# Antibody Fv mutations against the KEOPS Pcc1-like subunit

A lone tryptophan marked the binding site on the Pcc1-like subunit of the KEOPS complex from Halobacteria. It lay on a mostly helical surface that mixed aliphatic side chains with polar and acidic ones.

Target sequence: MSRPHAATLVFEYADERAARLVAGSVEQEIDDIEGDRSRAVLSRSGETVELRVEADDLVALRAGVNTWLSLVEVAESVAEV

Starting antibody Fv: VH: QVQLQESGPGLVKPSETLSLTCTVSGFSVSNYIWHWVRQAPGKGLEWLGVIMVAGLTNYNTPFTSRLTISVDTSKNQFSLKLSSVTAADTAVYYCARFGILAFEHWGQGTLVTVSS VL: EIVLTQSPDFQSVTPKEKVTITCRASQSVNNILHWYQQKPDQSPKLLIKHATTLESGIPSRFSGSGSGTDFTLTINSLEAEDAATYYCQQSTSLPFTFGQGTKLEIK

This is the structural model for those sequences.
């Protein structure tokens, strides 16, 4: 059952290799078990990585978006993209 | 249940290489982001570095020339090598796993003493 | 590098009292600030993640608040077993860093 609040984060990279590195790194942190008040679903198409964050309320959605954005930024830093 | 266990020699001579292994139980080492953290006796926690499943690594600035973190998927382990050690590298070494940017799981730690 | 400064360094406390520990970041870490408890000869244990989220299995007397640069860990009614060293930690940018620690002892 989907949560009532969602946001889609879209990340575009210079090439498909960069997108694969970031997606692979972030995917290692995605938990299939529903957590506290939010969860995320990752997909990649070509040079684009898409991350959908779903949450029980707007406060949880904002916190989840901030958290997943920070994780993507860390992955980009480690992958040097 | 996730379990992490550090292993390796407790005593290392100065100028030699400190080598530790973290054995992972409960899931595949390939599926998560792994870290090493250390703590000198009586001191605070110091992040050493990270390895991601693609073999990508990042090391804290003081360690970039001496530290290697690697993974062995066949043994479900990841490892730390720190070369050219001195007494300042004496510490308890922890392996840890990220859970969405937080260190949710820690090994029990292993003390490594650098001494003649 | 983001420096995390905790206050106080040390506090002697009485059971049942409310305890407050602060962590100040040298630049914004948004909500990506975590709290750990470490008892003597043990590994750190995650208490609070993402500034305010209580980790599963942690007693409800622990809570976290703050965002940006100023964060607080609160122990609402101290128990003797809470004597430990507490660390804040940020994961917004590499290198990841910890506060210097706050040691709580029982009077």

All structures and changes in binding described here were computed, and none was measured. Residues are numbered sequentially along each chain, not by an antibody scheme. Each round mutated the current lead, the best design up to that point, and was compared with it.

## CDR-H1, CDR-H3 and the light-chain contacts

Round 1 combined heavy-chain N31Y and V50L with light-chain S91V and F96I. Due to these mutations, the predicted interaction was severely undermined. In the starting design, heavy-chain N31 made a backbone hydrogen bond to target Q28, and heavy-chain V50 grazed target V78. Light-chain F96 rested against target V74, which light-chain S91 only brushed. The variant could not be placed reliably on the target, and no single mutation could be blamed.

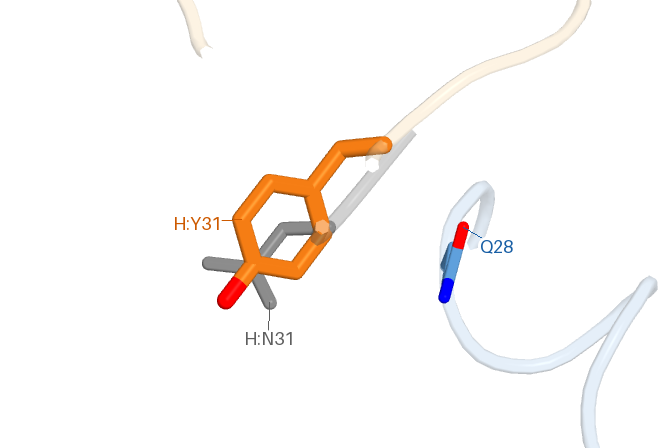
Heavy-chain N31Y beside target Q28, with the old side chain in gray, the new one in orange and the target in blue. In every panel, a dashed line is a polar contact in that particular model; the discussion ignores those that don't recur across predictions.

Round 2 made heavy-chain F98S in CDR-H3. Its predicted affinity exceeded that of the starting design, making it the current lead. Both phenylalanine and serine only skimmed target E29, so local contacts did not explain the gain. Elsewhere, light-chain N30 came against target N66 and light-chain N31 hydrogen-bonded to target T67, while light-chain L94 eased off target S77. Removing the ring may have let neighbouring loops settle differently.

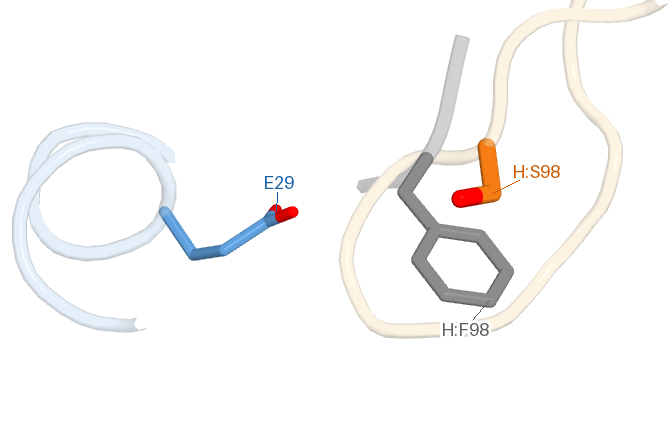
Heavy-chain F98S near target E29.

In round 3, heavy-chain I100Y and light-chain I32R produced far looser predicted binding than the current lead. Heavy-chain I100 had made a backbone hydrogen bond to target E29 and nestled against target E29, T67 and W68. Light-chain I32 had covered target T67 and S70. No dependable complex emerged, perhaps because this stretch of helix could not accommodate a large ring or a long, charged side chain.

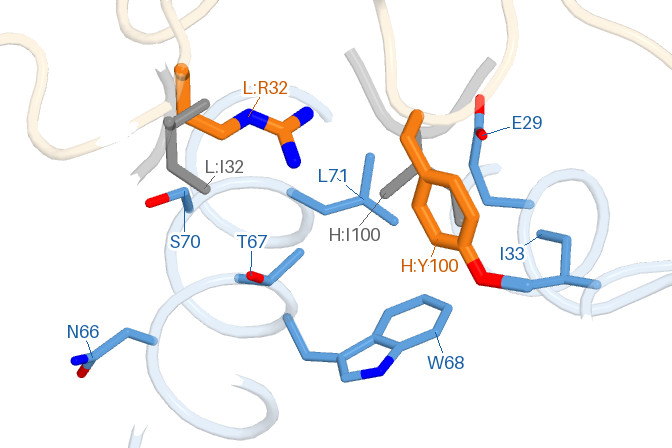
Heavy-chain I100Y and light-chain I32R among target E29, T67, W68 and S70.

## The hydrophobic patch around target L71 and V74

In round 4, the binder was changed by light-chain F96V in CDR-L3. What followed for predicted binding was a large impairment. The phenylalanine had leaned on target V74, whereas valine kept no stable contact, and new packing between heavy-chain M52 and target S25 did not compensate. Valine is also hydrophobic, so the position probably needed the reach or shape of the ring.

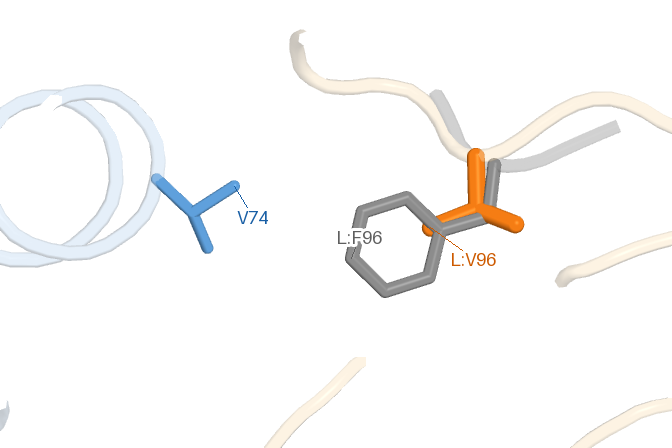
Light-chain F96V opposite target V74.

Round 5 altered the binder with heavy-chain M52V and L101V and light-chain S91R and L94P. Its predicted grip was thereby greatly loosened. Heavy-chain M52 had lain against target A75 and V78, and heavy-chain L101 against target S70, L71 and V74. Both light-chain residues had made only glancing contacts. The new binding geometry was uncertain. Shorter hydrophobic side chains, a charge near target V74 and a proline in CDR-L3 were all plausible causes.

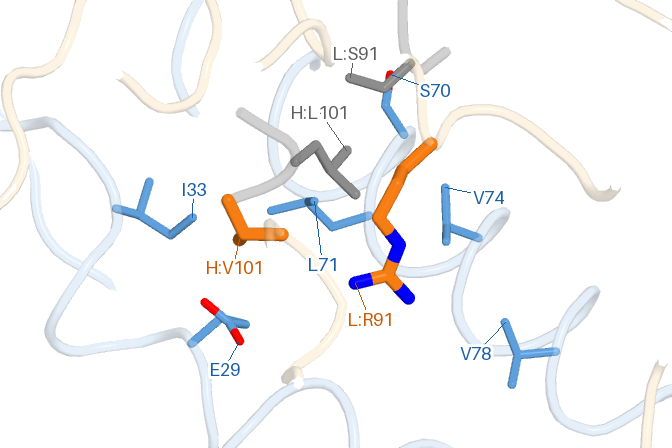
Heavy-chain L101V and light-chain S91R with target S70, L71, V74 and V78.

As for heavy-chain L101M, tried alone in round 6, the variant was predicted to bind more loosely. Methionine kept the contacts with target L71 and V74 but gave up target S70. The hydrogen bond from light-chain N31 to target T67 also went, although heavy-chain I33 gained packing against target E29. Leucine's branched tip probably fitted this surface better than a flexible, unbranched chain.

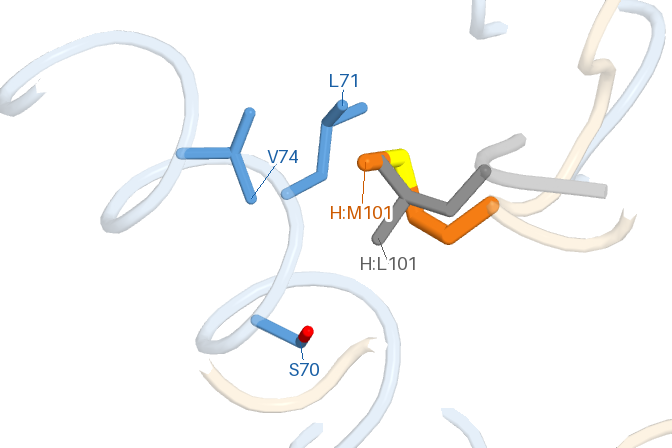
Heavy-chain L101M with target S70, L71 and V74.

Round 7 paired heavy-chain V29I and L101G. Due to this pair, the modelled interaction was badly undermined. Heavy-chain V29 had no lasting contact with the target, while glycine removed the side chain that had covered target S70, L71 and V74. That removal was the likelier cause, although the mutations were not separated and the variant gave no trustworthy placement.

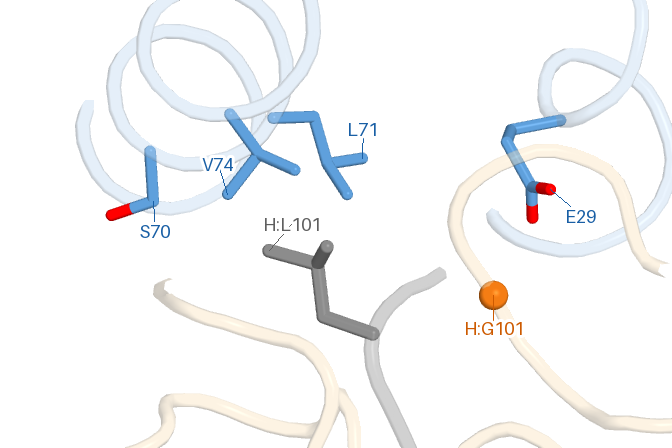
Heavy-chain L101G with target E29, S70, L71 and V74.

## CDR-H2 and the acidic residues of the site

Round 8 introduced heavy-chain V53H and light-chain T92K. The predicted affinity they conferred exceeded that of the current lead, and both were kept. Where valine had met only target S25, histidine spread across target L21, G24 and S25. The lysine replaced a threonine's faint contacts with a salt bridge to target E73. Either gain may have outweighed the loss of the light-chain N30 and N31 contacts with target N66 and T67.

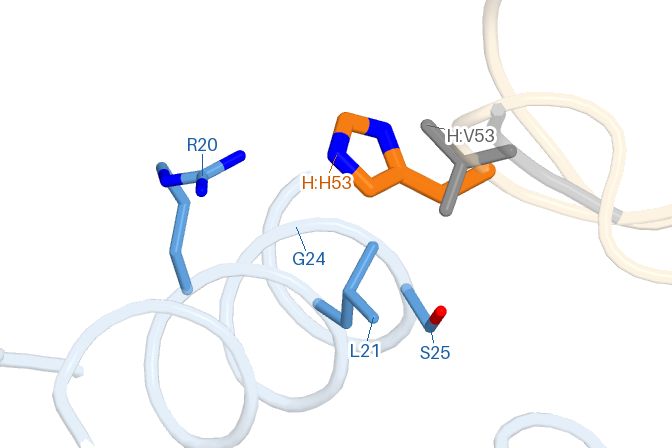
Heavy-chain V53H alongside target R20, L21, G24 and S25.

In round 9, heavy-chain Y32G, L56Q and G99K, together with light-chain N30I, produced tighter predicted binding than the current lead, and all were carried forward. Removing heavy-chain Y32 cost its hydrogen bond and packing with target D32, but heavy-chain K99 now lay against that aspartate and formed a salt bridge. Heavy-chain Q56 retained target L21 and A79 and added target V78, while light-chain I30 reached target N66. Charge pairing may again have helped, but its share was not isolated.

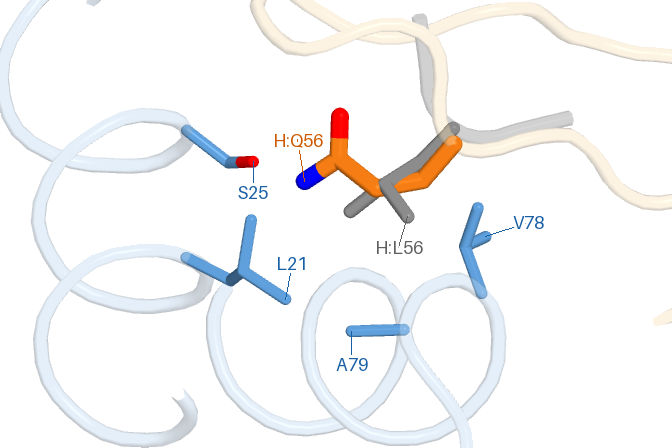
Heavy-chain L56Q with target L21, S25, V78 and A79.

In round 10, the binder was changed by heavy-chain F27Y and I33Y, both in CDR-H1. What followed was impaired binding in the prediction. Heavy-chain Y27 hardly reached target Q28. Heavy-chain Y33 traded the isoleucine's contact with target E29 for a hydrogen bond to target S25 and packing against target S25 and V78. The Fv shifted: heavy-chain M52 moved from target A75 to L21 and A79, heavy-chain V50 met target V78, and heavy-chain Q56 lost target L21 and V78. The new contacts seemingly displaced a better arrangement.

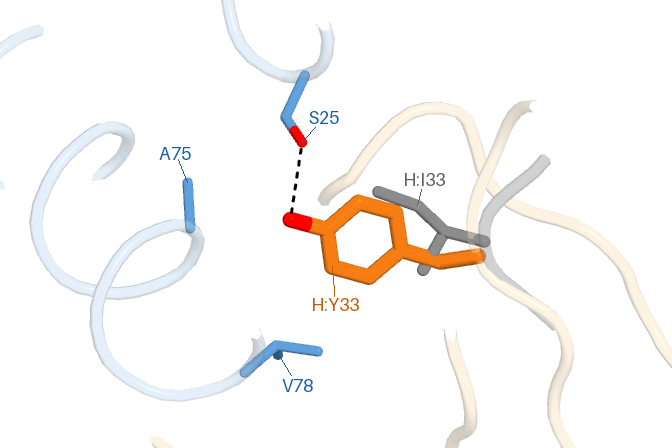
Heavy-chain I33Y with target S25, A75 and V78, the old binder overlaid on the new pose.

Round 11 altered the binder with heavy-chain I33V and L101F, and its computed grip was thereby loosened. The shorter valine let go of target E29 and merely brushed target Q28. Phenylalanine, like methionine before it, held target L71 and V74 but not S70. Heavy-chain M52 also slipped off target A75. Either mutation could have accounted for the decline.

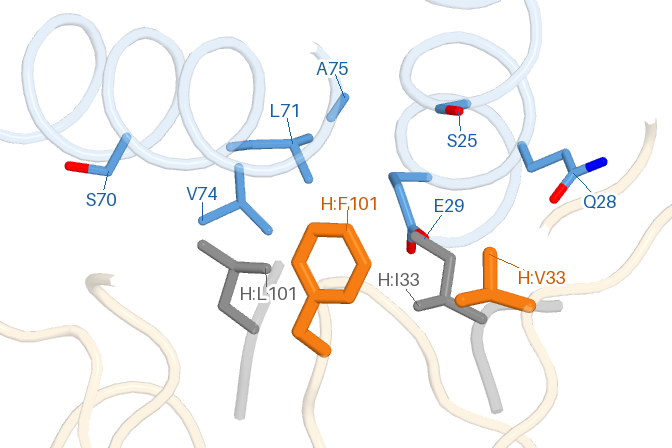
Heavy-chain L101F and I33V with target Q28, E29, S70, L71 and V74.

As for heavy-chain H53E in round 12, the variant was expected to bind far more loosely. Histidine had sat against target G24 and S25, whereas glutamate only grazed target G24 and Q28. Lost ring packing was a likely reason, and a negative charge may also have been unwelcome near target E29 and D32.

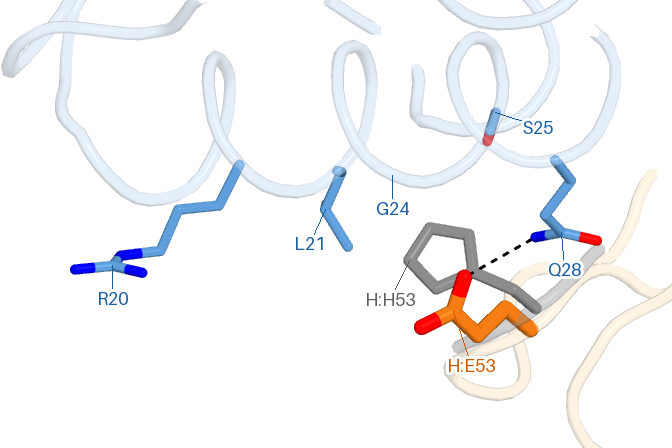
Heavy-chain H53E alongside target L21, G24, S25 and Q28.

## The light-chain edge and the heavy-chain loops

Round 13 made light-chain I30D and S91T. Due to these mutations, the predicted interaction was reinforced, and the variant became the current lead. Local contacts did not explain this: aspartate touched target N66 less than isoleucine had, and threonine, like serine, only skimmed target V74. Elsewhere, heavy-chain H53 gained a hydrogen bond to the backbone of target L21, and light-chain K92 gained one to target S70, while heavy-chain I100 lost target T67. The benefit may have been indirect.

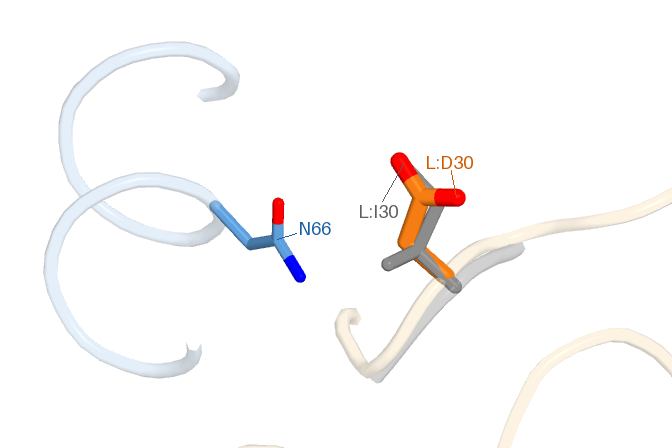
Light-chain I30D near target N66.

Round 14 combined heavy-chain H53Q, Q56M and S98N with light-chain T53N. The predicted affinity trailed far behind that of the current lead. Heavy-chain H53 had hydrogen-bonded to the backbone of target L21 and S25 and lain along target G24, S25 and Q28. Glutamine kept only the contact with target G24. Heavy-chain M56 lacked the contact with target V78, and light-chain I32 lost target T67. The other mutated positions stayed marginal or out of contact. Round 12 suggested that losing the histidine contributed.

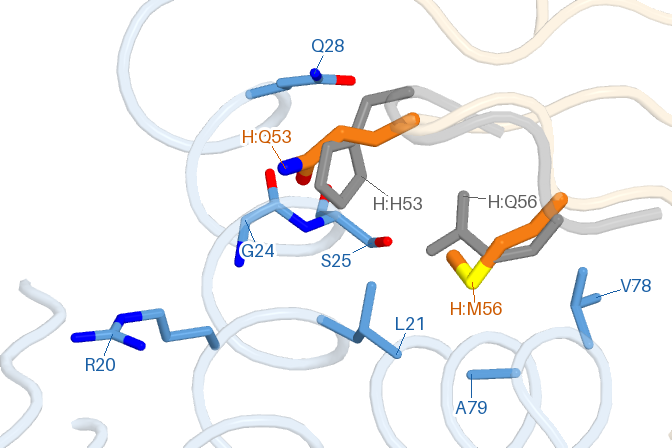
Heavy-chain H53Q and Q56M with target L21, G24, S25, Q28, V78 and A79.

In round 15, heavy-chain M52V, K99H, I100W and L101M produced much looser predicted binding than the current lead. All the replaced residues had been touching the target, at A75 and V78, D32, E29 and W68, and the patch around L71. The variant yielded no credible complex to inspect. Heavy-chain L101M had already been unfavorable alone, and the bulky new tryptophan may have crowded target W68.

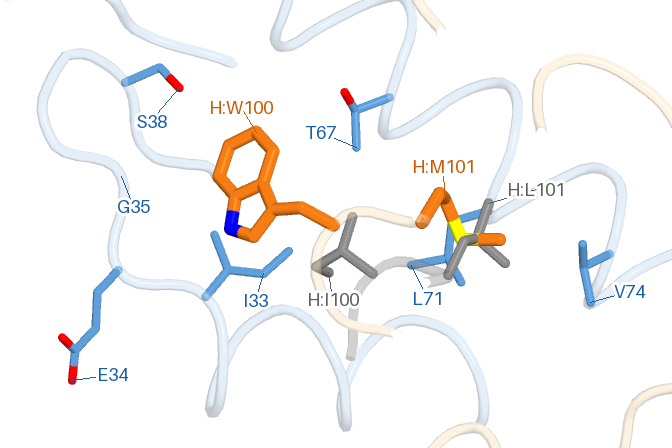
Heavy-chain I100W and L101M with target I33, E34, T67, L71 and V74.

## The interface as a whole

The best design came from round 13 and was predicted to bind far better than the start. It carried heavy-chain Y32G, V53H, L56Q, F98S and G99K, and light-chain N30D, S91T and T92K.

Final sequence: VH: QVQLQESGPGLVKPSETLSLTCTVSGFSVSNGIWHWVRQAPGKGLEWLGVIMHAGQTNYNTPFTSRLTISVDTSKNQFSLKLSSVTAADTAVYYCARSKILAFEHWGQGTLVTVSS VL: EIVLTQSPDFQSVTPKEKVTITCRASQSVDNILHWYQQKPDQSPKLLIKHATTLESGIPSRFSGSGSGTDFTLTINSLEAEDAATYYCQQTKSLPFTFGQGTKLEIK

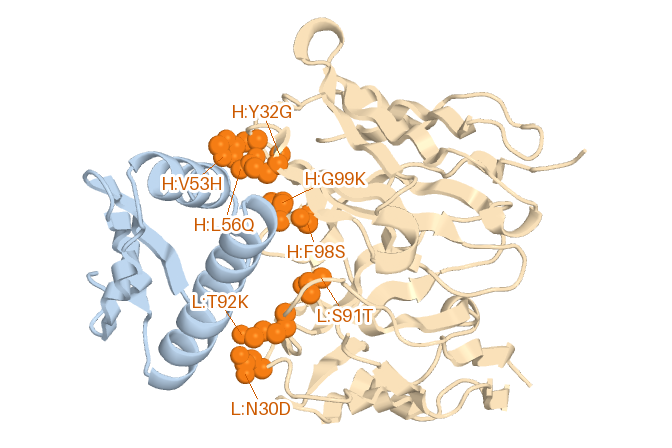
The final complex, with the target in pale blue, the binder in pale orange and side chains that differ from the start as orange spheres.

The predictions favored a closely fitted hydrophobic centre. Single mutations supported leucine at heavy-chain 101, against target S70, L71 and V74, and phenylalanine at light-chain 96, against target V74. Heavy-chain I100 on target W68, heavy-chain M52 on target A75 and V78, and light-chain I32 on target T67 and S70 completed it, although these were only varied in combinations.

Around that centre, the predictions favored polar side chains that also packed: histidine at heavy-chain 53, along the target helix from L21 to Q28, and less certainly glutamine at heavy-chain 56. Basic residues faced the target's acids, with light-chain K92 paired to target E73, heavy-chain R97 paired to target D32, and heavy-chain K99 resting against the same aspartate. Small serine was preferred over phenylalanine at heavy-chain 98.

The predictions argued against shortening light-chain F96, reshaping heavy-chain L101 or making heavy-chain 53 acidic. More tentatively, they disfavored large aromatics at heavy-chain 33 or 100, and arginine at light-chain 32 or 91, beside the hydrophobic centre.